Scientist: What are we starting from?

Colleague: The target is an archaeal ferrous iron transporter FeoA-like domain-containing protein, possibly just one domain of it.

Scientist: Here is the target sequence: MRAMEKKLSEMNFDEEGTVKQIEEEFRKQIAGMGIRVGKKVRMATKQPIKGPVVVEVDKAVTSLGLGVAEKIVVEVG

The binder is an antibody Fv, numbered sequentially along each chain: VH: QVQLVQSGAEVKKPGSSVKVSCKASGYTFNSYLLSWVRQAPGQGLEWIGGILPRYDATNYNAKFQGRVTITVDKSTTTAYMELSSLRSEDTAVYFCARNVTDEGGGYSVVWGQGTTVTVSS VL: DIQMTQSPSSLSASVGDRVTITCKASQSILSELAWYQQKPGKAPKFLIYAASTLSSGVPDRFSGSGSGTDFTLTISSLQPEDFATYFCQQLLIDPKTFGQGTKLEIK

Where do they meet?

Colleague: Heavy CDR-H2 lies against target F13, D14, A44 and V61, while CDR-H3 follows the target loop from P48 to P52. The light chain runs along target T62 to G65 and reaches the helical residues F26, M33 and V68. These structures and the direction of every shift in binding are computed predictions, unconfirmed by measurement.

Scientist: The first step pairs heavy T101→V with light E32→D. What happens?

Colleague: Together they are expected to help, and both enter the parent sequence, the best design so far. In CDR-H3, heavy V101 swaps a hydroxyl for a methyl, keeps target P48 and adds K46. In CDR-L1, the shorter light D32 stops packing against target L66 but still hydrogen-bonds to the backbone of L66 and G67. Light A50 also meets target K50. Neither change can be credited alone.

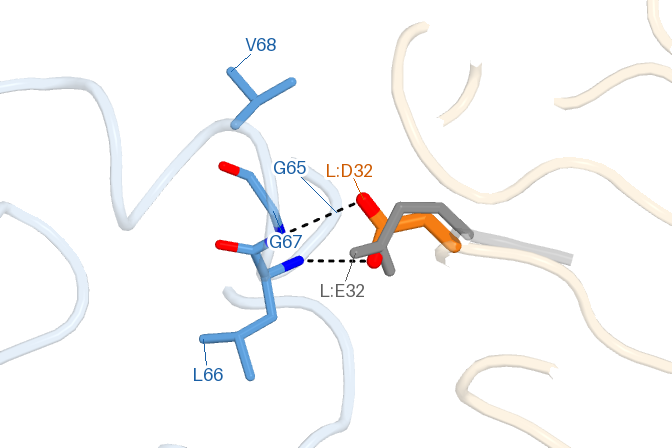
Light E32→D beside target G65 to V68, with the old side chain gray, the new one orange and target residues blue. Dashes in these pictures mark polar contacts in a single prediction; the text goes by what most predictions agree on, which may be fewer bonds.

Scientist: What about light D94→V, in CDR-L3?

Colleague: That is expected to hurt, so it is dropped. Valine still touches target M33 but cannot make the aspartate's hydrogen bond to target T62. Heavy N59 and light K96 gain hydrogen bonds nearby, apparently without making up the loss.

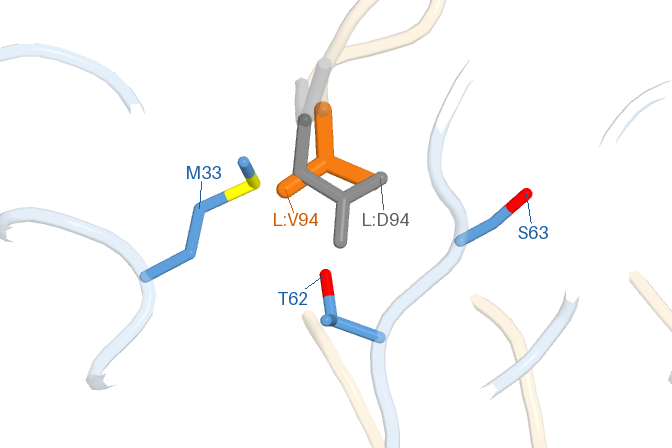
Light D94→V with target M33, T62 and S63.

Scientist: And light Q27→Y, in CDR-L1?

Colleague: It is expected to make little difference, and the parent sequence keeps glutamine. A hydrogen bond to target Q29 gives way to ring packing on the same residue, perhaps an even trade. Heavy V101 also loses touch with target K46.

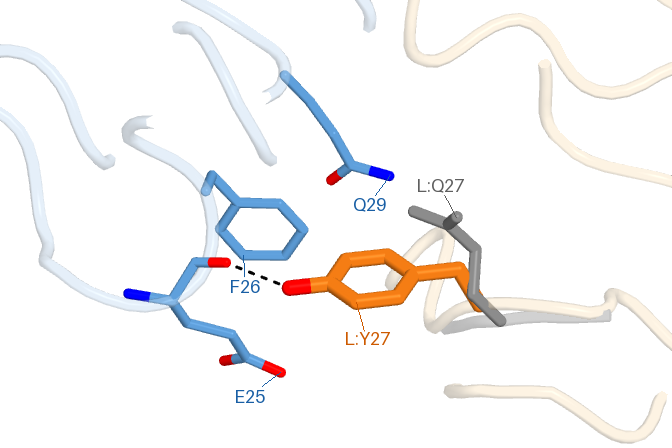
Light Q27→Y near target E25, F26 and Q29.

Scientist: How does heavy R54→Y fare in CDR-H2?

Colleague: This change is expected to hurt. Arginine rests on target F13 and forms a salt bridge with D14, whereas the uncharged tyrosine only grazes D14. The spot seems to suit a long, positive side chain, and arginine stays.

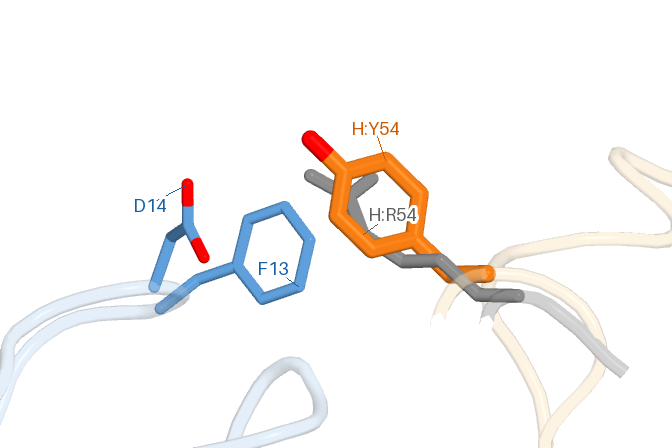
Heavy R54→Y beside target F13 and D14.

Scientist: What does light I93→Q do in CDR-L3?

Colleague: It is expected to hurt, so isoleucine remains. Isoleucine contacts target Q29 and M33, but glutamine keeps only M33. Hydrogen bonds from light Q27 to target Q29 and from light D32 to target G67 also disappear, suggesting that a hydrophobic residue here helps seat the neighboring loop.

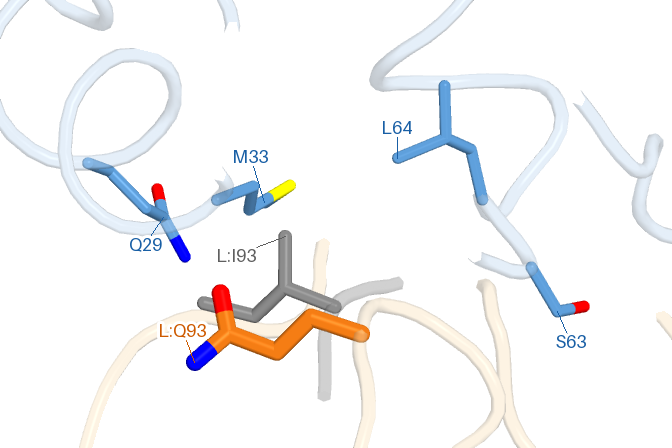
Light I93→Q with target Q29, M33, S63 and L64.

Scientist: The next step is heavy Y55→L, in CDR-H2.

Colleague: That is expected to help, and it joins the parent sequence. Tyrosine hydrogen-bonds to target D14 and lies against R42, A44 and E56, while leucine retains only E56. However, heavy R54 gains a hydrogen bond to the backbone of target A44. The smaller side chain may let its neighbor settle better.

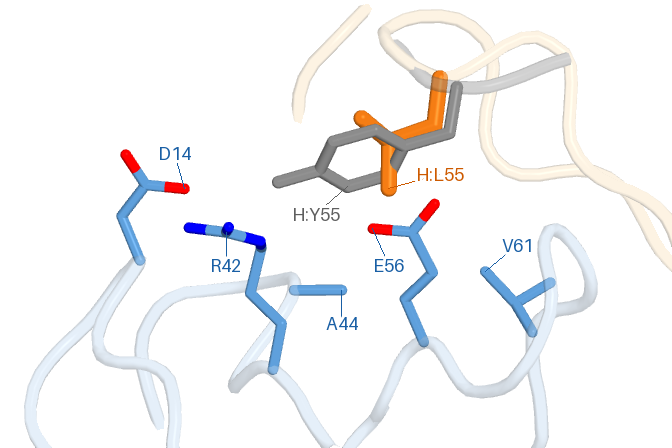
Heavy Y55→L among target D14, R42, A44 and E56.

Scientist: What about light Y49→L, in the framework?

Colleague: It is expected to hurt badly and is discarded. Tyrosine lies against target K50 and G51, but leucine merely brushes P52. CDR-H3 suffers too: heavy V101 loses target P48, heavy Y107 loses target G51, and heavy G105 loses its backbone hydrogen bond with target I49. The broad ring probably supports the fit along this whole target loop.

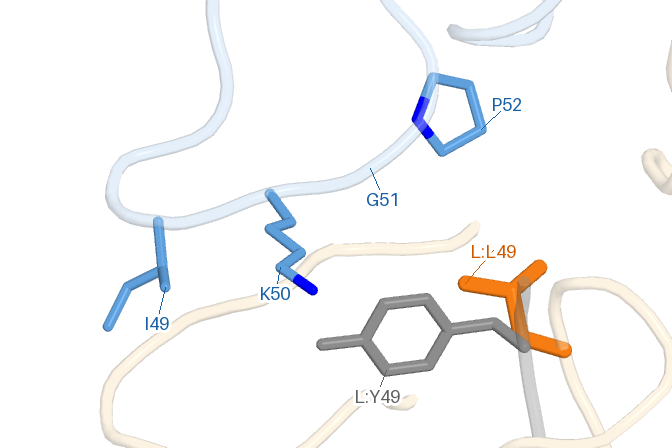
Light Y49→L beside target I49 to P52.

Scientist: How does light D94→V do on the current parent sequence?

Colleague: Again it is expected to hurt, and aspartate stays. Valine picks up target M33 but gives up the hydrogen bond to T62. Heavy T58 loses its backbone bond with target V61, and light K96 shifts its bond from the backbone of target S63 to the side chain. The loss shared by both attempts, the aspartate's bond to target T62, is the likeliest cause.

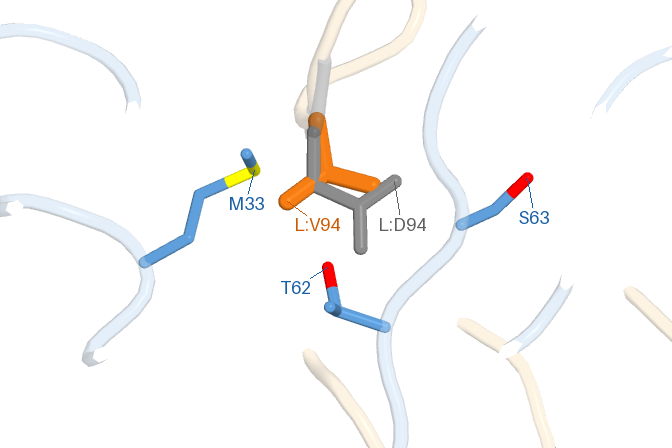
Light D94→V near target M33, T62 and S63.

Scientist: And light L92→P together with light D94→V?

Colleague: This CDR-L3 pair is expected to hurt greatly, so neither is kept. Proline retains target V68 but loses the leucine's contact with F26 and its backbone hydrogen bond with G65. Valine hardly reaches target M33 or T62. Since valine alone does less harm, proline probably adds damage by constraining the backbone.

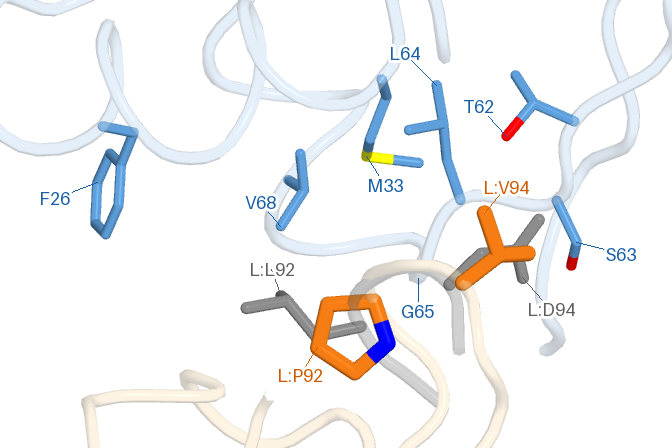
Light L92→P and D94→V with target F26, M33, T62, G65 and V68.

Scientist: What comes of heavy L55→Y with light L92→N?

Colleague: They are expected to hurt a great deal, and both leucines stay. Tyrosine regains its earlier contacts, while heavy R54 loses its bond to target A44. Light N92 keeps the backbone bond with target G65 but leaves F26 and V68, and CDR-L1 loses contacts with target K71 and L66. Undoing a favorable change and removing hydrophobic packing may both contribute.

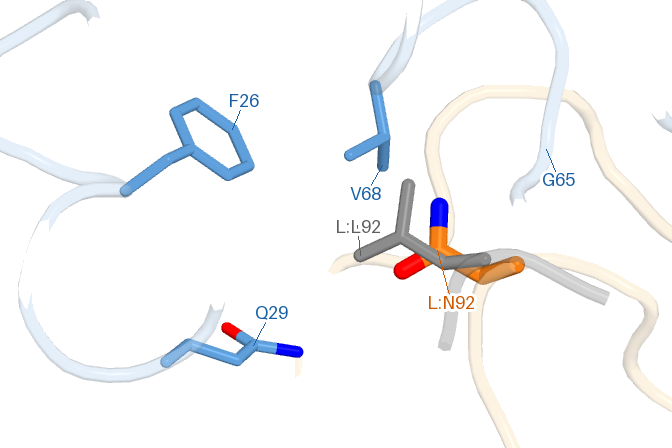
Light L92→N beside target F26, Q29, G65 and V68.

Scientist: What about light L30→F, in CDR-L1?

Colleague: This step is expected to help and is carried forward. Phenylalanine touches the same target residues as leucine, F26, G67 and K71, and light L92 now reaches target G67 as well. The larger aromatic side chain plausibly fills this helical patch more snugly.

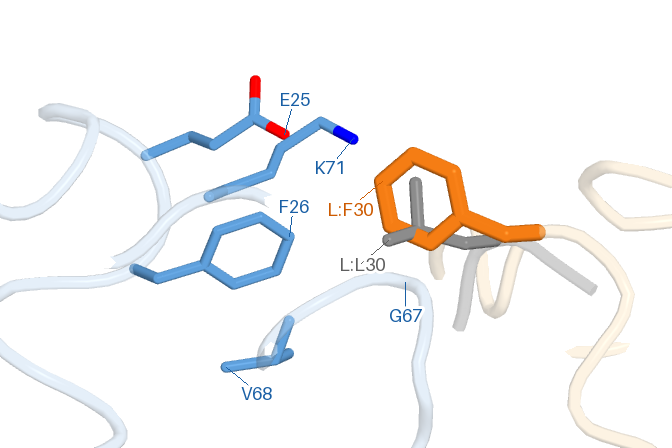
Light L30→F with target F26, G67, V68 and K71.

Scientist: And heavy T58→S, in CDR-H2?

Colleague: No real effect is expected, so threonine remains. Its backbone hydrogen bond with target V61 is lost, and serine only skims target A60 and V61. The contacts do not explain why that costs so little.

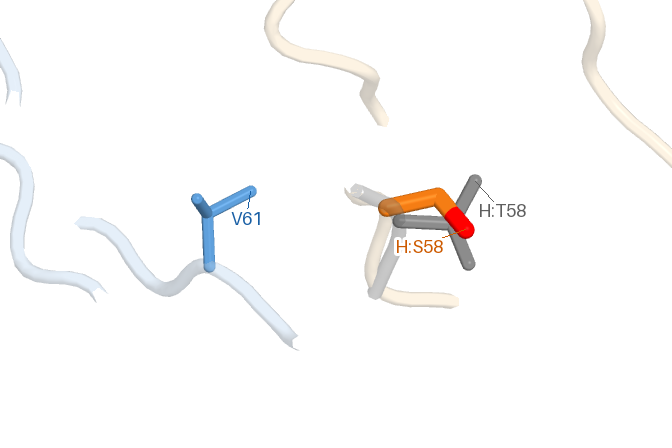
Heavy T58→S next to target V61.

Scientist: Suppose heavy S31→F, in CDR-H1, comes with light L92→D.

Colleague: The combination is expected to hurt and is set aside. Where serine scarcely meets target T45, heavy F31 packs against target F13. Light D92 keeps target G65 and V68 but loses G67. Elsewhere, gains include a salt bridge from heavy R54 to target D14, while heavy V101 loses target K46. A charge beside hydrophobic target V68 may be costly, though this step cannot separate the changes.

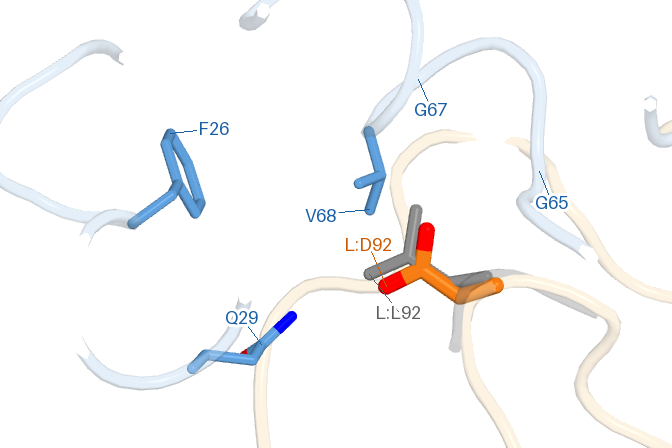
Light L92→D near target F26, G65, G67 and V68.

Scientist: What does light L92→V do alone?

Colleague: It is expected to hurt, leaving the parent sequence as it is. Valine preserves the backbone bond with target G65 and the packing on V68, but no longer touches G67. Being hydrophobic seems insufficient here without leucine's reach.

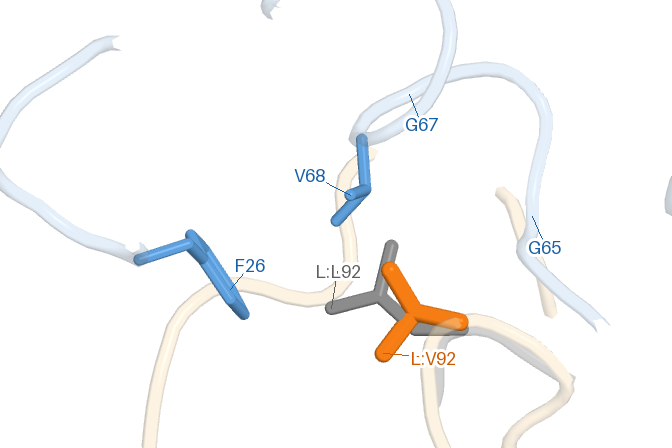
Light L92→V with target F26, G65, G67 and V68.

Scientist: How about heavy L52→Y, in CDR-H2?

Colleague: That is expected to hurt, so leucine stays. Tyrosine keeps target A44, T45 and V61 and adds a hydrogen bond to the A44 backbone. Yet heavy R54 parts from target F13, and heavy A57 from target A60. The extra bulk may displace its neighbors.

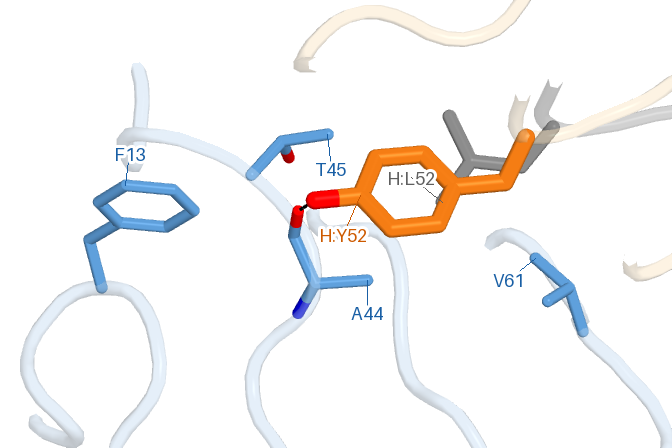
Heavy L52→Y among target F13, A44, T45 and V61.

Scientist: And light I93→F?

Colleague: It is expected to be about neutral and is not adopted. Phenylalanine keeps target Q29 and M33 and extends to L64 and V68. Its CDR-L3 neighbors gain contacts too, but light Y49 loses target G51. The position seems to tolerate a larger hydrophobic residue without rewarding it.

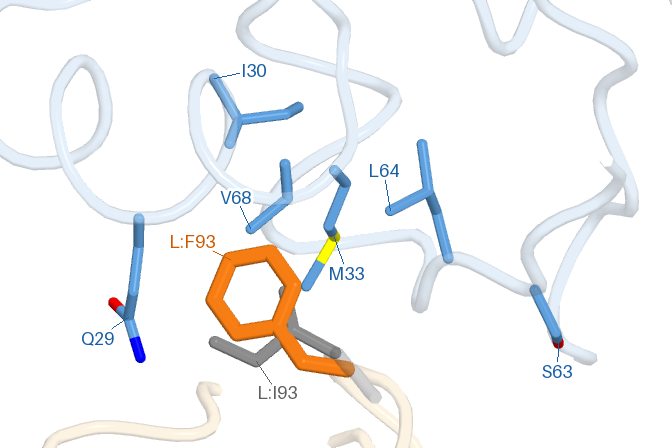
Light I93→F beside target Q29, M33, L64 and V68.

Scientist: What happens with heavy L55→F and light L92→Q?

Colleague: Together they are expected to hurt, and neither is retained. Heavy F55 adds target R42 and A44 to its contact with E56. Heavy R54 gains a salt bridge with target D14 but loses F13 and its bond to A44. Light Q92 holds target G65 and V68 but loses G67. Both patterns echo earlier setbacks, so either change could be responsible.

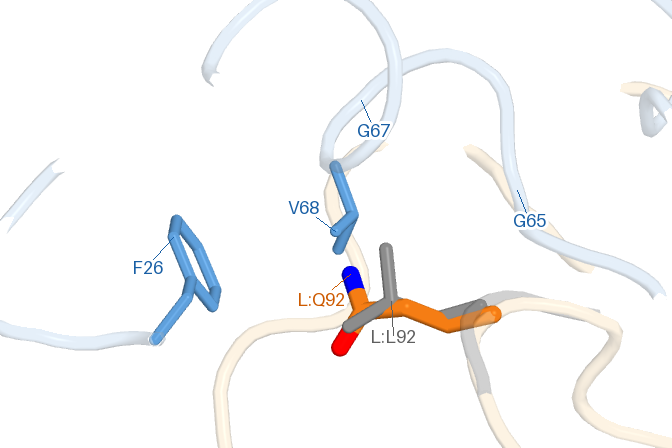
Light L92→Q near target F26, G65, G67 and V68.

Scientist: Which design comes out best overall?

Colleague: The one carrying heavy Y55→L and T101→V with light L30→F and E32→D. It is predicted to bind far better than the start, with a confidently modelled interface: VH: QVQLVQSGAEVKKPGSSVKVSCKASGYTFNSYLLSWVRQAPGQGLEWIGGILPRLDATNYNAKFQGRVTITVDKSTTTAYMELSSLRSEDTAVYFCARNVVDEGGGYSVVWGQGTTVTVSS VL: DIQMTQSPSSLSASVGDRVTITCKASQSIFSDLAWYQQKPGKAPKFLIYAASTLSSGVPDRFSGSGSGTDFTLTISSLQPEDFATYFCQQLLIDPKTFGQGTKLEIK

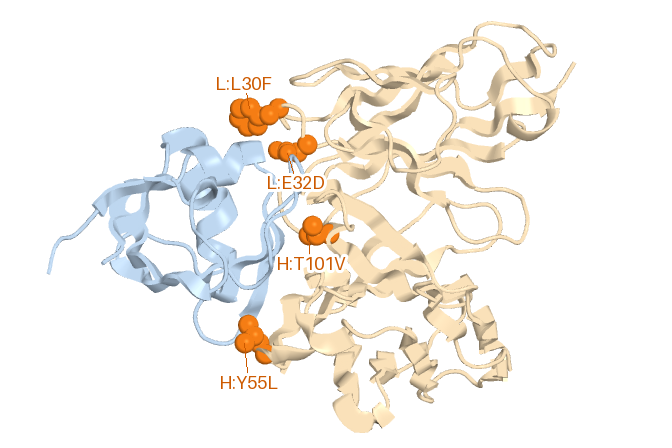
The final complex, with the target pale blue, the binder pale orange and side chains that differ from the start as orange spheres.

Scientist: So what does this target want from a binder?

Colleague: The predictions favor hydrophobic cover over the target's helices: phenylalanine at light 30 against target F26, leucine at light 92 against target G67 and V68, and isoleucine or phenylalanine at light 93 against target M33. Polar contacts run alongside, from light D32 to the backbone of target L66 and G67, from the light L91 and L92 backbone to target G65, and from light D94 to target T62.

At the target loop from K46 to P52, they favor the ring of light Y49 beside heavy V101, G105 and Y107, although heavy V101 and light D32 are supported only as a pair. In CDR-H2, they favor arginine at heavy 54, reaching target F13 and A44, with moderately sized leucines at heavy 52 and 55.

They argue against aromatic bulk at those CDR-H2 positions, leucine at light 49, glutamine at light 93 and valine at light 94. At light 92 they disfavor a shorter side chain, and probably proline or polar ones, which appear only in paired changes. An added contact is not expected to help reliably when neighboring residues lose theirs.